Client: What surface of the target does the binder cover?

Consultant: The target is a VOC family protein from an unclassified Streptomyces. The binder, a nanobody, covers a stretch of strand, some neighboring loops and a helix near the C-terminus. Structures and changes in binding alike are predictions here, not measurements.

Client: I have the sequences, numbered sequentially rather than by an antibody scheme.

Target: MTILKTYARLWTDDLDRALPLLEQLTGEQPHLRLAFHTVGLAAIGDFLVIAGPAEERAKYSHASATVVVEDLDALQAALVSAEATITTPVTDGPTGRFLYARHADGAGVEYVEWNPELVRRLIRA

Starting nanobody: QVQLVESGGGLVQAGGSLRLSCAASGSISRILLRGWYRQAPGKQRELVAAIMVNGTTFYADSVKGRFTLSRDNAKNTVYLQMNSLKPEDTAVYYCNVLLTQQYWGQGTQVTVSS

This is the structural model for those sequences.
């Protein structure tokens, strides 16, 4: 259940307005930028920026982080053993599988197992 | 950086089939994900199907079992075979590729009549 990457989530109404500061602060360009359902997403440094109208991005405000892991099933077992609640079960997406959990202390986190090629290109490149 | 050329849309009766094609050219060696989105009038654009560079596919629940995504790496082309078409599949279909960011085709109209 190795953690490969942790993103702090940020919420905004417009990616193009939010990204210049993050580019300056991190010294990086986004390594991913895509449309996802009703929001835009951009991964830059250790930030995941979620952009859209307030009602749409609010759907993602229950989790403060997105954590990329090597083995989502092993991670889920560890979360359950630590008395976390699985608030969204393992779900397939185009780039991998994900779940949402609420830790026993109340923290909300998205855990993601990326397709191996995405890991190779973006983490182990 | 990437040019996408779509073809294969049109008018078809419910229950019929269409095959969409999307050829990619330009800086294509770094493409991570290829696929199709669609946008019906008055609706938001939605992901229909996608294929990762390693061949793993994803399908929206609304099209599973009816649509099949395939690719020809030698031609840098992906295909969307759409079978058992329904009027609710009527939309503009957009080819899409992901590198660092998404690149979009021009869109092709698919109209399914009852």
């Amino acid at each position: 259940m190795t953690i490969l990457k942790t993103y702090a989530r940020l919420w905004t109404d417009d990616l193009d307005r939010a990204l210049p500061l993050l580019e300056q602060l991190t010294g990086e360009q986004p390594h991913l930028r895509l449309a996802f359902h009703t929001v835009g997403l951009a991964a830059i440094g250790d930030f995941l920026v979620i952009a859209g109208p307030a009602e749409e991005r609010a759907k993602y405000s229950h989790a403060s982080a997105t954590v990329v892991v090597e083995d989502l099933d092993a991670l889920q077992a560890a979360l359950v053993s630590a008395e976390a609640t699985i608030t969204t079960p393992v779900t397939d997406g185009p780039t991998g599988r994900f779940l949402y959990a609420r830790h026993a202390d109340g923290a909300g986190v998205e855990y993601v197992e990326w397709n191996p090629e995405l890991v190779r290109r973006l983490i182990r490149a | 950086q990437v040019q996408l050329v779509e073809s294969g849309g049109g008018l078809v009766q419910a229950g019929g089939s269409l095959r969409l094609s999307c050829a990619a050219s330009g800086s294509i060696s770094r493409i991570l994900l290829r696929g199709w989105y669609r946008q019906a009038p008055g609706k938001q654009r939605e992901l229909v199907a996608a294929i990762m560079v390693n061949g793993t596919t994803f399908y929206a629940d609304s099209v599973k079992g009816r649509f099949t995504l395939s690719r020809d790496n030698a031609k840098n082309t992906v295909y969307l075979q759409m079978n058992s078409l329904k009027p609710e599949d009527t939309a503009v279909y957009y080819c899409n590729v992901l590198l660092t960011q998404q690149y979009w085709g021009q869109g092709t109209q698919v109209t399914v009549s009852s």

The starting design is our incumbent. What does A50G+L98I do to it?

Consultant: The binder's Ala50, in CDR2, grazes target Pro94, while Leu98, in CDR3, rests against target Leu32. Predicted affinity falls sharply, and the mutant has no reliable docked position. Either a more flexible glycine backbone or isoleucine's different branching could be responsible.

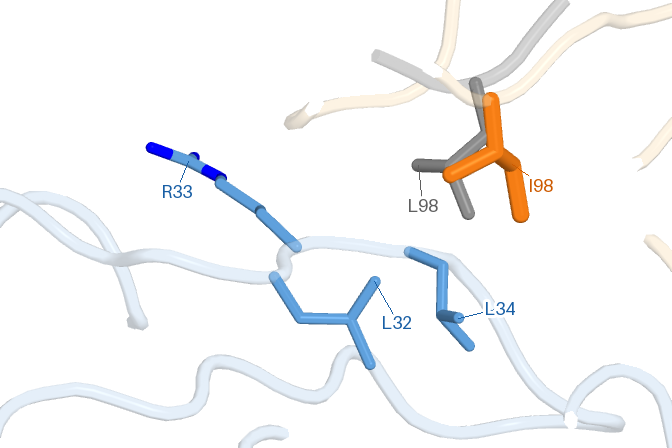
L98I beside target Leu32, Arg33 and Leu34, with the old side chain gray, the new one orange and target residues blue. Only one of the repeated predictions is pictured each time, with dashes for its possible hydrogen bonds; the text follows the consensus of the predictions, so the two can differ.

Client: What about R30D+M52F+T56V?

Consultant: In CDR1, Arg30 hydrogen-bonds through its backbone to target Arg121. In CDR2, Met52 lies against target Thr95 and Asn115, and Thr56 brushes Asn115. The combination is predicted to be very harmful, leaving the binder's placement uncertain. A rigid ring may not fit where methionine bends, though no substitution is isolated.

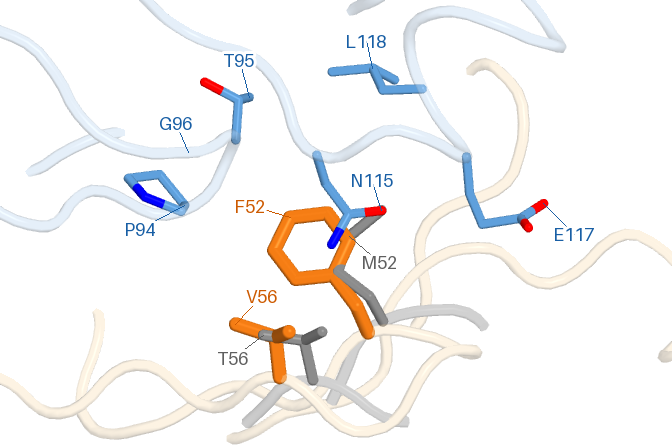
M52F and T56V near target Pro94, Thr95, Asn115, Glu117 and Leu118.

Client: And L32V+L33F, both in CDR1?

Consultant: The binder's Leu32 leans on target Arg121, and its Leu33 skims target Pro94 and Thr95. Predicted affinity is far lower, with no dependable model of the complex. Valine may fall short of the helix, or phenylalanine may crowd the loop.

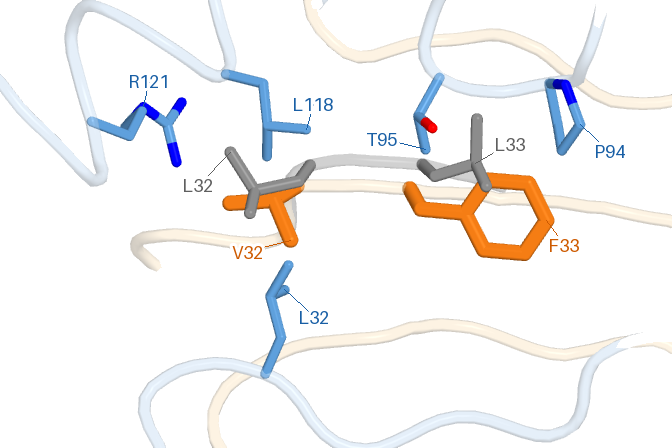
L32V and L33F, overlaid on the incumbent's pose, near target Leu32, Pro94, Thr95, Leu118 and Arg121.

Client: How does R30G+Q102M fare?

Consultant: Arg30 has its backbone bond to target Arg121. Gln102, in CDR3, pairs backbone to backbone with target Arg33, touches Leu34 and hydrogen-bonds to the backbone of Ala35. This mutant is computed to be unfavorable. Gly30 keeps the Arg121 bond, and Met102 keeps the pairing and touches Leu34 and Ala35, but the bond to Ala35 disappears. That suggests glutamine's amide is useful, although glycine could also loosen CDR1.

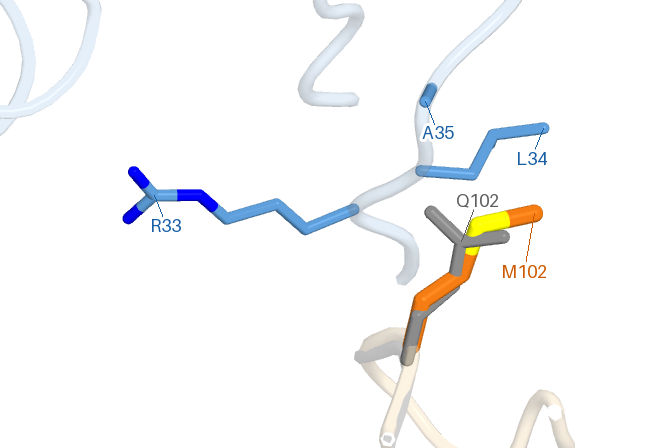
Q102M beside target Arg33, Leu34 and Ala35.

Client: What happens with I31V+T100I?

Consultant: Ile31, in CDR1, only grazes target Arg121. Thr100, in CDR3, sits against target His31 and pairs with the backbone of Arg33. Predicted affinity decreases greatly, and no trustworthy pose emerges. I suspect the larger, nonpolar isoleucine disturbs the strand pairing, but Val31 may contribute.

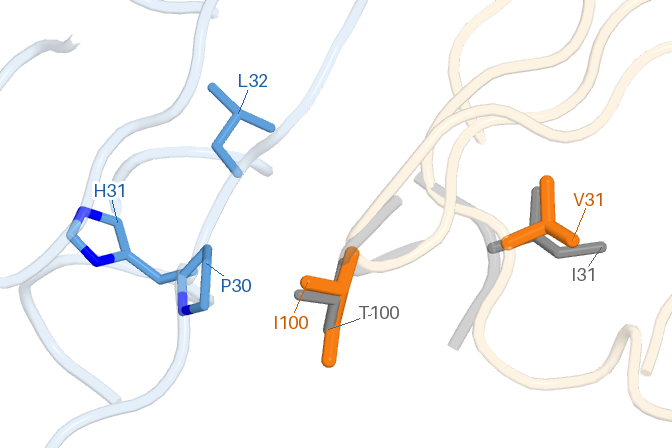
T100I and I31V, with target Pro30, His31 and Leu32.

Client: What does R30D+F58Y do?

Consultant: Arg30 bonds to target Arg121, and Phe58, in CDR2, covers target Asp92, Gly93 and Pro94. The pair is predicted to be harmless but no real gain, so the incumbent stays. Asp30 keeps the backbone bond, which needs no particular side chain, and Tyr58 covers the same patch. A flat ring probably suits glycine and proline, with room for a hydroxyl.

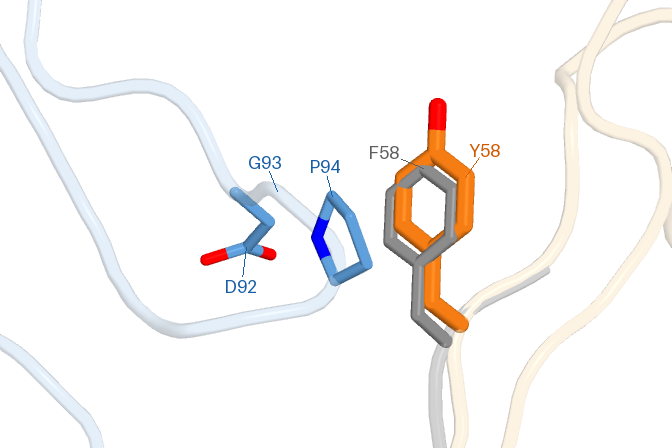
F58Y beside target Asp92, Gly93 and Pro94.

Client: Take L32V+T100S.

Consultant: The binder's Leu32 contacts target Arg121, while Thr100 contacts target His31 and Arg33. Predicted affinity is much lower, and the docking is unresolved. Each substitution removes a carbon, so packing could thin at the helix, the strand or both.

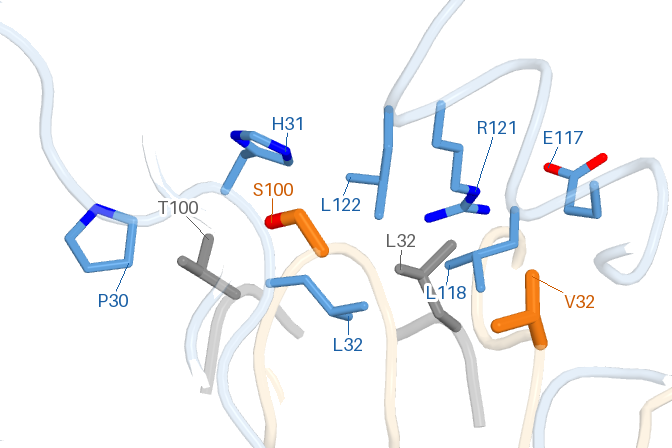
T100S and L32V, with target Pro30, His31, Leu32, Glu117, Leu118, Arg121 and Leu122.

Client: And R30Q+I31D?

Consultant: Both binder residues face target Arg121, Arg30 with a backbone bond and Ile31 with a light touch. Predicted affinity falls. Gln30 merely brushes Arg121, and Asp31 has no lasting contact. The binder's Leu32 and Met52 gain target Leu118, and Tyr37 gains target Ala35. However, its Gln44, Asn54 and Leu98 lose target Thr38, Asn115 and Leu32, respectively. Such scattered changes suggest the whole binder shifts.

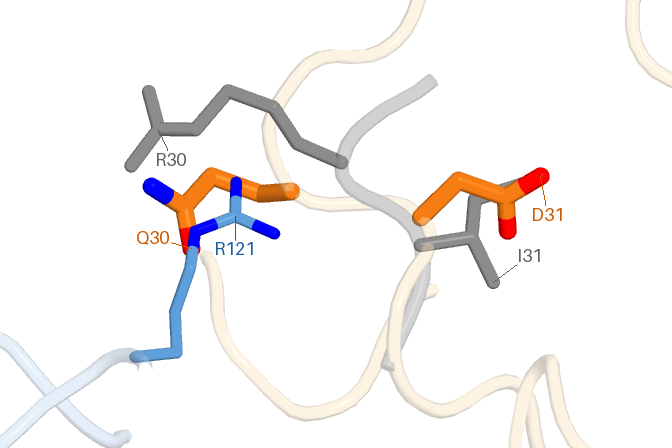
R30Q and I31D near target Arg121.

Client: What comes of F58E+T100A?

Consultant: Phe58 covers the target's Asp92 to Pro94, and Thr100 meets its His31 and Arg33. The mutant is computed to be strongly unfavorable, with no credible binding mode. Glutamate gives up the ring and may repel Asp92, while alanine offers His31 less surface. Either could matter.

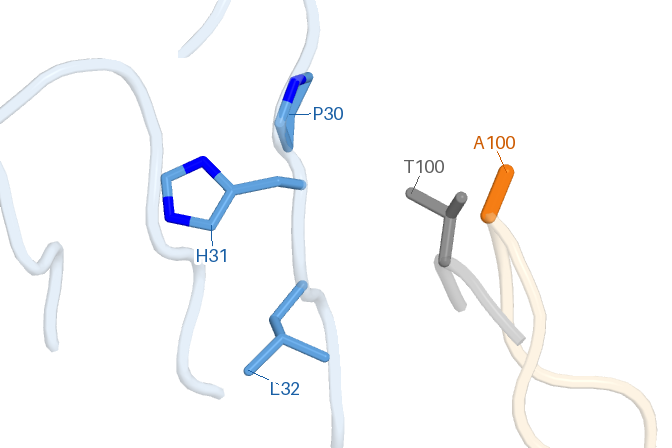
T100A, overlaid on the incumbent's pose, near target Pro30, His31 and Leu32.

Client: How about T56I+F58L+T100D?

Consultant: Thr56 skims target Asn115, Phe58 lies over the target's Pro94 loop, and Thr100 adjoins target His31 and Arg33. Predicted affinity decreases steeply, and the binder cannot be placed with confidence. Leucine lacks a flat face, and aspartate may be costly to bury beside the strand, but the three effects are inseparable.

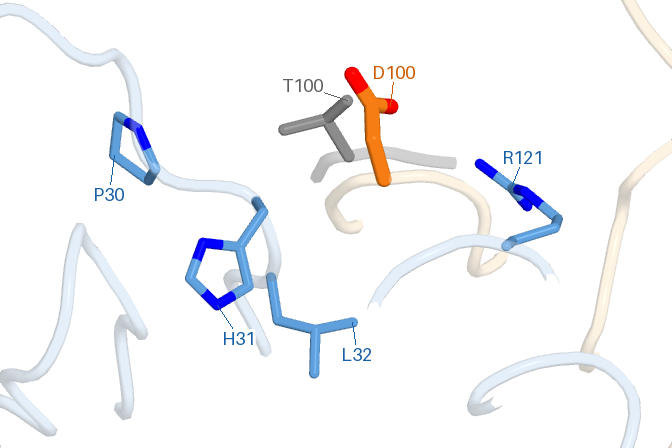
T100D with target Pro30, His31, Leu32 and Arg121.

Client: What of R30D+N54D+L99A?

Consultant: Arg30 bonds to target Arg121, Asn54 in CDR2 hydrogen-bonds to target Asn115, and Leu99 in CDR3 grazes target Leu32. Predicted affinity rises, making this the incumbent. Asp30 and Asp54 keep those bonds, and Ala99 keeps the light touch. The binder's Ile31 gains a backbone bond to Arg121, and its Leu32 reaches target Leu118. CDR1 seems to sit more snugly on the helix. Less positive charge near Arg121 could help, yet R30D brings no gain alongside F58Y, so the credit stays shared.

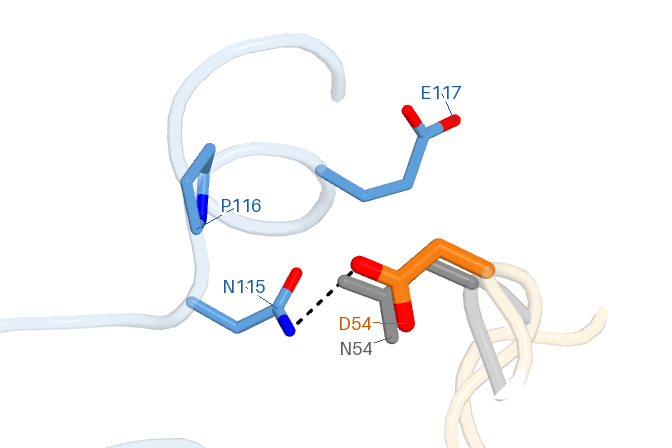
N54D beside target Asn115, Pro116 and Glu117.

Client: From there, what does F58K+Q102Y do?

Consultant: Phe58 covers the target's Pro94 loop, while Gln102 touches target Leu34 and bonds to the Ala35 backbone. This is predicted to be severely harmful, and no convincing complex forms in the model. Lysine removes the ring and tyrosine replaces the amide with bulk, so both patches may suffer.

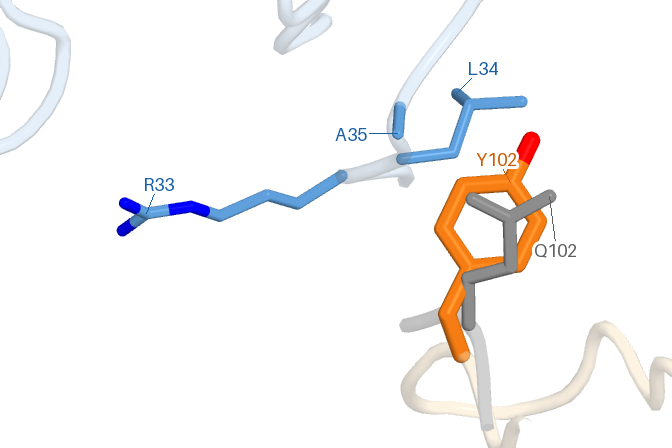
Q102Y, overlaid on the incumbent's pose, beside target Arg33, Leu34 and Ala35.

Client: And L32V+V53D?

Consultant: The binder's Leu32 now lies against target Leu118 and Arg121, and Val53, in CDR2, against target Glu117. Predicted affinity is far lower, with the pose left in doubt. Aspartate could repel Glu117, on top of any packing lost by shortening leucine.

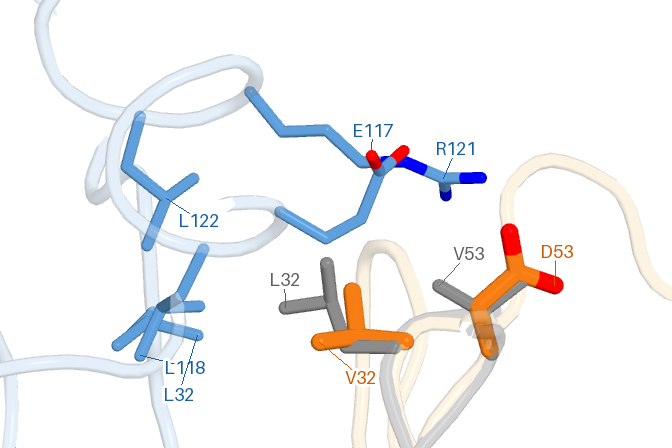
L32V and V53D, overlaid on the incumbent's pose, near target Leu32, Glu117, Leu118, Arg121 and Leu122.

Client: What about D30E+I31F?

Consultant: Asp30 and Ile31 each bond through their backbone to target Arg121. Predicted affinity increases, and this mutant becomes the incumbent. Glu30 and Phe31 only brush Arg121, which now takes a backbone bond from the binder's Ser29 and contacts its Val53. CDR1 may settle differently, but the new side chains' contacts do not explain the gain.

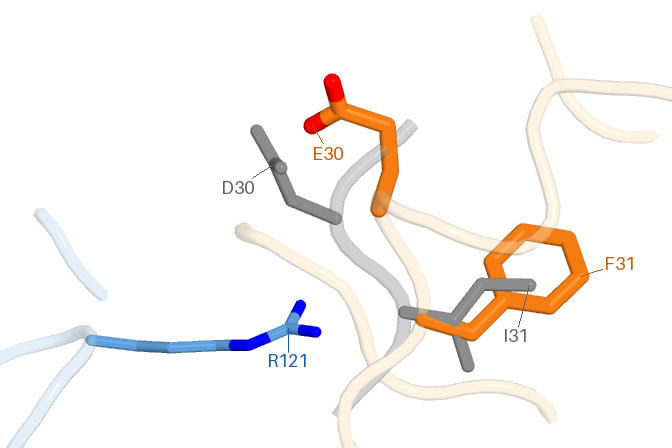
I31F and D30E near target Arg121.

Client: How does F31V+F58W compare?

Consultant: Phe31 grazes target Arg121, and Phe58 covers target Asp92, Gly93 and Pro94. The pair is computed to be highly unfavorable. Val31 makes a backbone bond to Arg121, Trp58 keeps the patch and bonds to the Asp92 backbone, and binder Tyr37 bonds to the target's Ala35 backbone. But the binder's Ser29 and Val53 lose Arg121, and its Leu98 loses target Leu32. The new hydrogen bonds apparently cannot make up for a poorer overall fit.

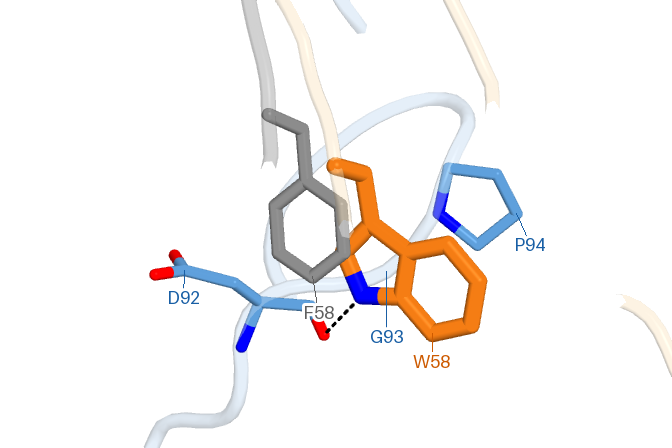
F58W beside target Asp92, Gly93 and Pro94.

Client: What does F58M+A99F give?

Consultant: Phe58 rests on the target's Pro94 loop, and Ala99 skims target Leu32. Predicted affinity falls a long way, and the docking becomes unreliable. Methionine is hydrophobic but may not replace a flat ring, and Phe99 may crowd the strand.

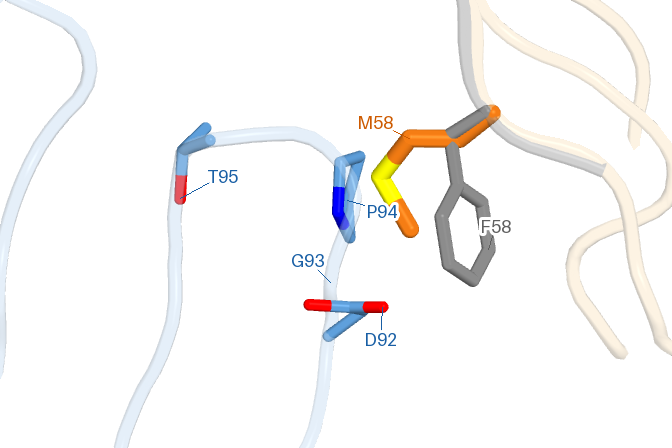
F58M, overlaid on the incumbent's pose, near target Asp92, Gly93, Pro94 and Thr95.

Client: And F31L+Q101E?

Consultant: Phe31 touches target Arg121 lightly, as Gln101 in CDR3 does target Arg33. Predicted affinity decreases markedly. Glu101 still only brushes Arg33, despite the opposite charge. Leu31 and Glu30 make backbone bonds to Arg121, but the binder's Ser29 and Val53 lose it, and Thr100 loses target His31. The same Arg121 losses accompany Val31, hinting that Phe31 supports the incumbent's arrangement.

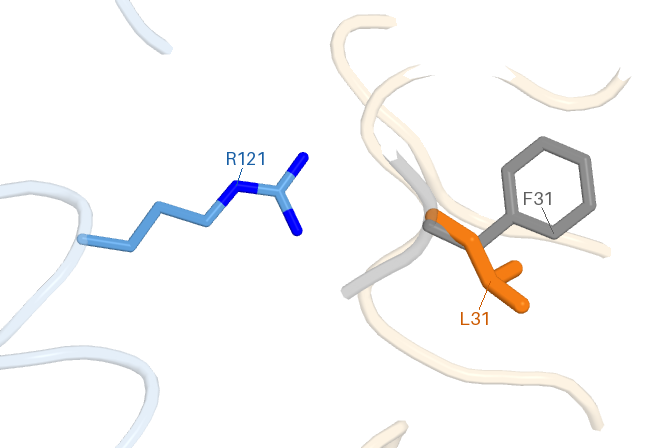
F31L near target Arg121.

Client: What happens with S29G+L32V?

Consultant: Ser29, in CDR1, bonds through its backbone to target Arg121, and the binder's Leu32 contacts target Leu118 and Arg121. Predicted affinity is much lower, with no settled pose. Glycine may loosen the loop, but every mutant carrying L32V fares this way, suggesting that leucine's reach matters, although it never changes alone.

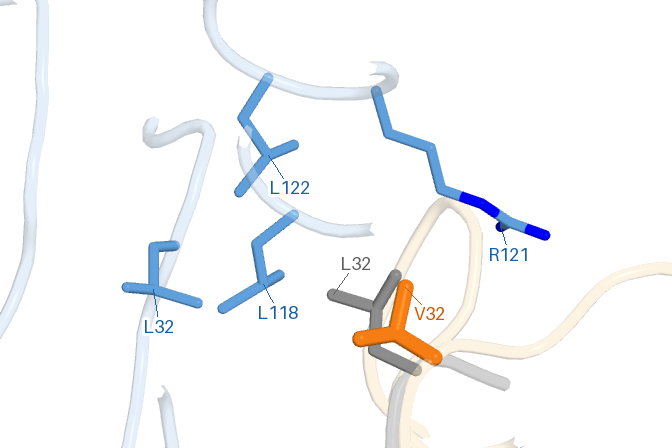
L32V with target Leu32, Leu118, Arg121 and Leu122.

Client: Which design is best overall?

Consultant: The incumbent carrying R30E+I31F+N54D+L99A relative to the start. Its predicted affinity is far higher than the starting design's, and its interface is modelled confidently.

Final nanobody: QVQLVESGGGLVQAGGSLRLSCAASGSISEFLLRGWYRQAPGKQRELVAAIMVDGTTFYADSVKGRFTLSRDNAKNTVYLQMNSLKPEDTAVYYCNVLATQQYWGQGTQVTVSS

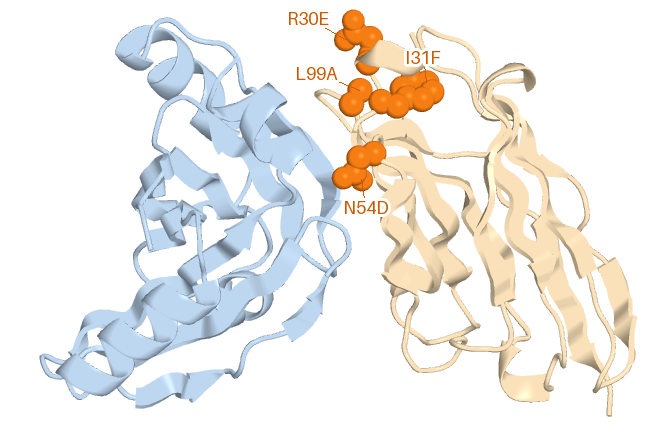
The whole final complex, with the target pale blue, the binder pale orange and side chains that differ from the start as orange spheres.

Client: So what does this target want from a binder?

Consultant: The predictions favor holding three patches together, with the caution that substitutions always come in groups. On the target's helix, they favor Leu32 against Leu118 and Arg121, nonpolar Val53 against Glu117 and Arg121, and a CDR1 backbone bond to Arg121, here from Ser29. An acidic residue at binder position 30 and phenylalanine at 31 accompany the gains.

At the target's loops, they favor phenylalanine or tyrosine at binder position 58 over Asp92 to Pro94, flexible Met52 against Thr95 and Asn115, and a hydrogen-bonding Asp54 beside Asn115. The binder's Leu33 and framework Leu47 also meet Pro94, and framework Gln44 meets Thr38.

Along the target's strand, they favor Thr100 and Gln102 pairing with the Arg33 backbone, with threonine against His31 and glutamine's amide reaching Ala35. The binder's Leu98 covers target Leu32 and Leu34, and position 99 can be small.

Going by the predictions, avoid shortening the binder's Leu32, replacing Thr100 or Gln102, putting aspartate at 31 or 53, or using a nonaromatic or oversized side chain at 58. An extra hydrogen bond appears to be a poor trade when packing elsewhere gives way.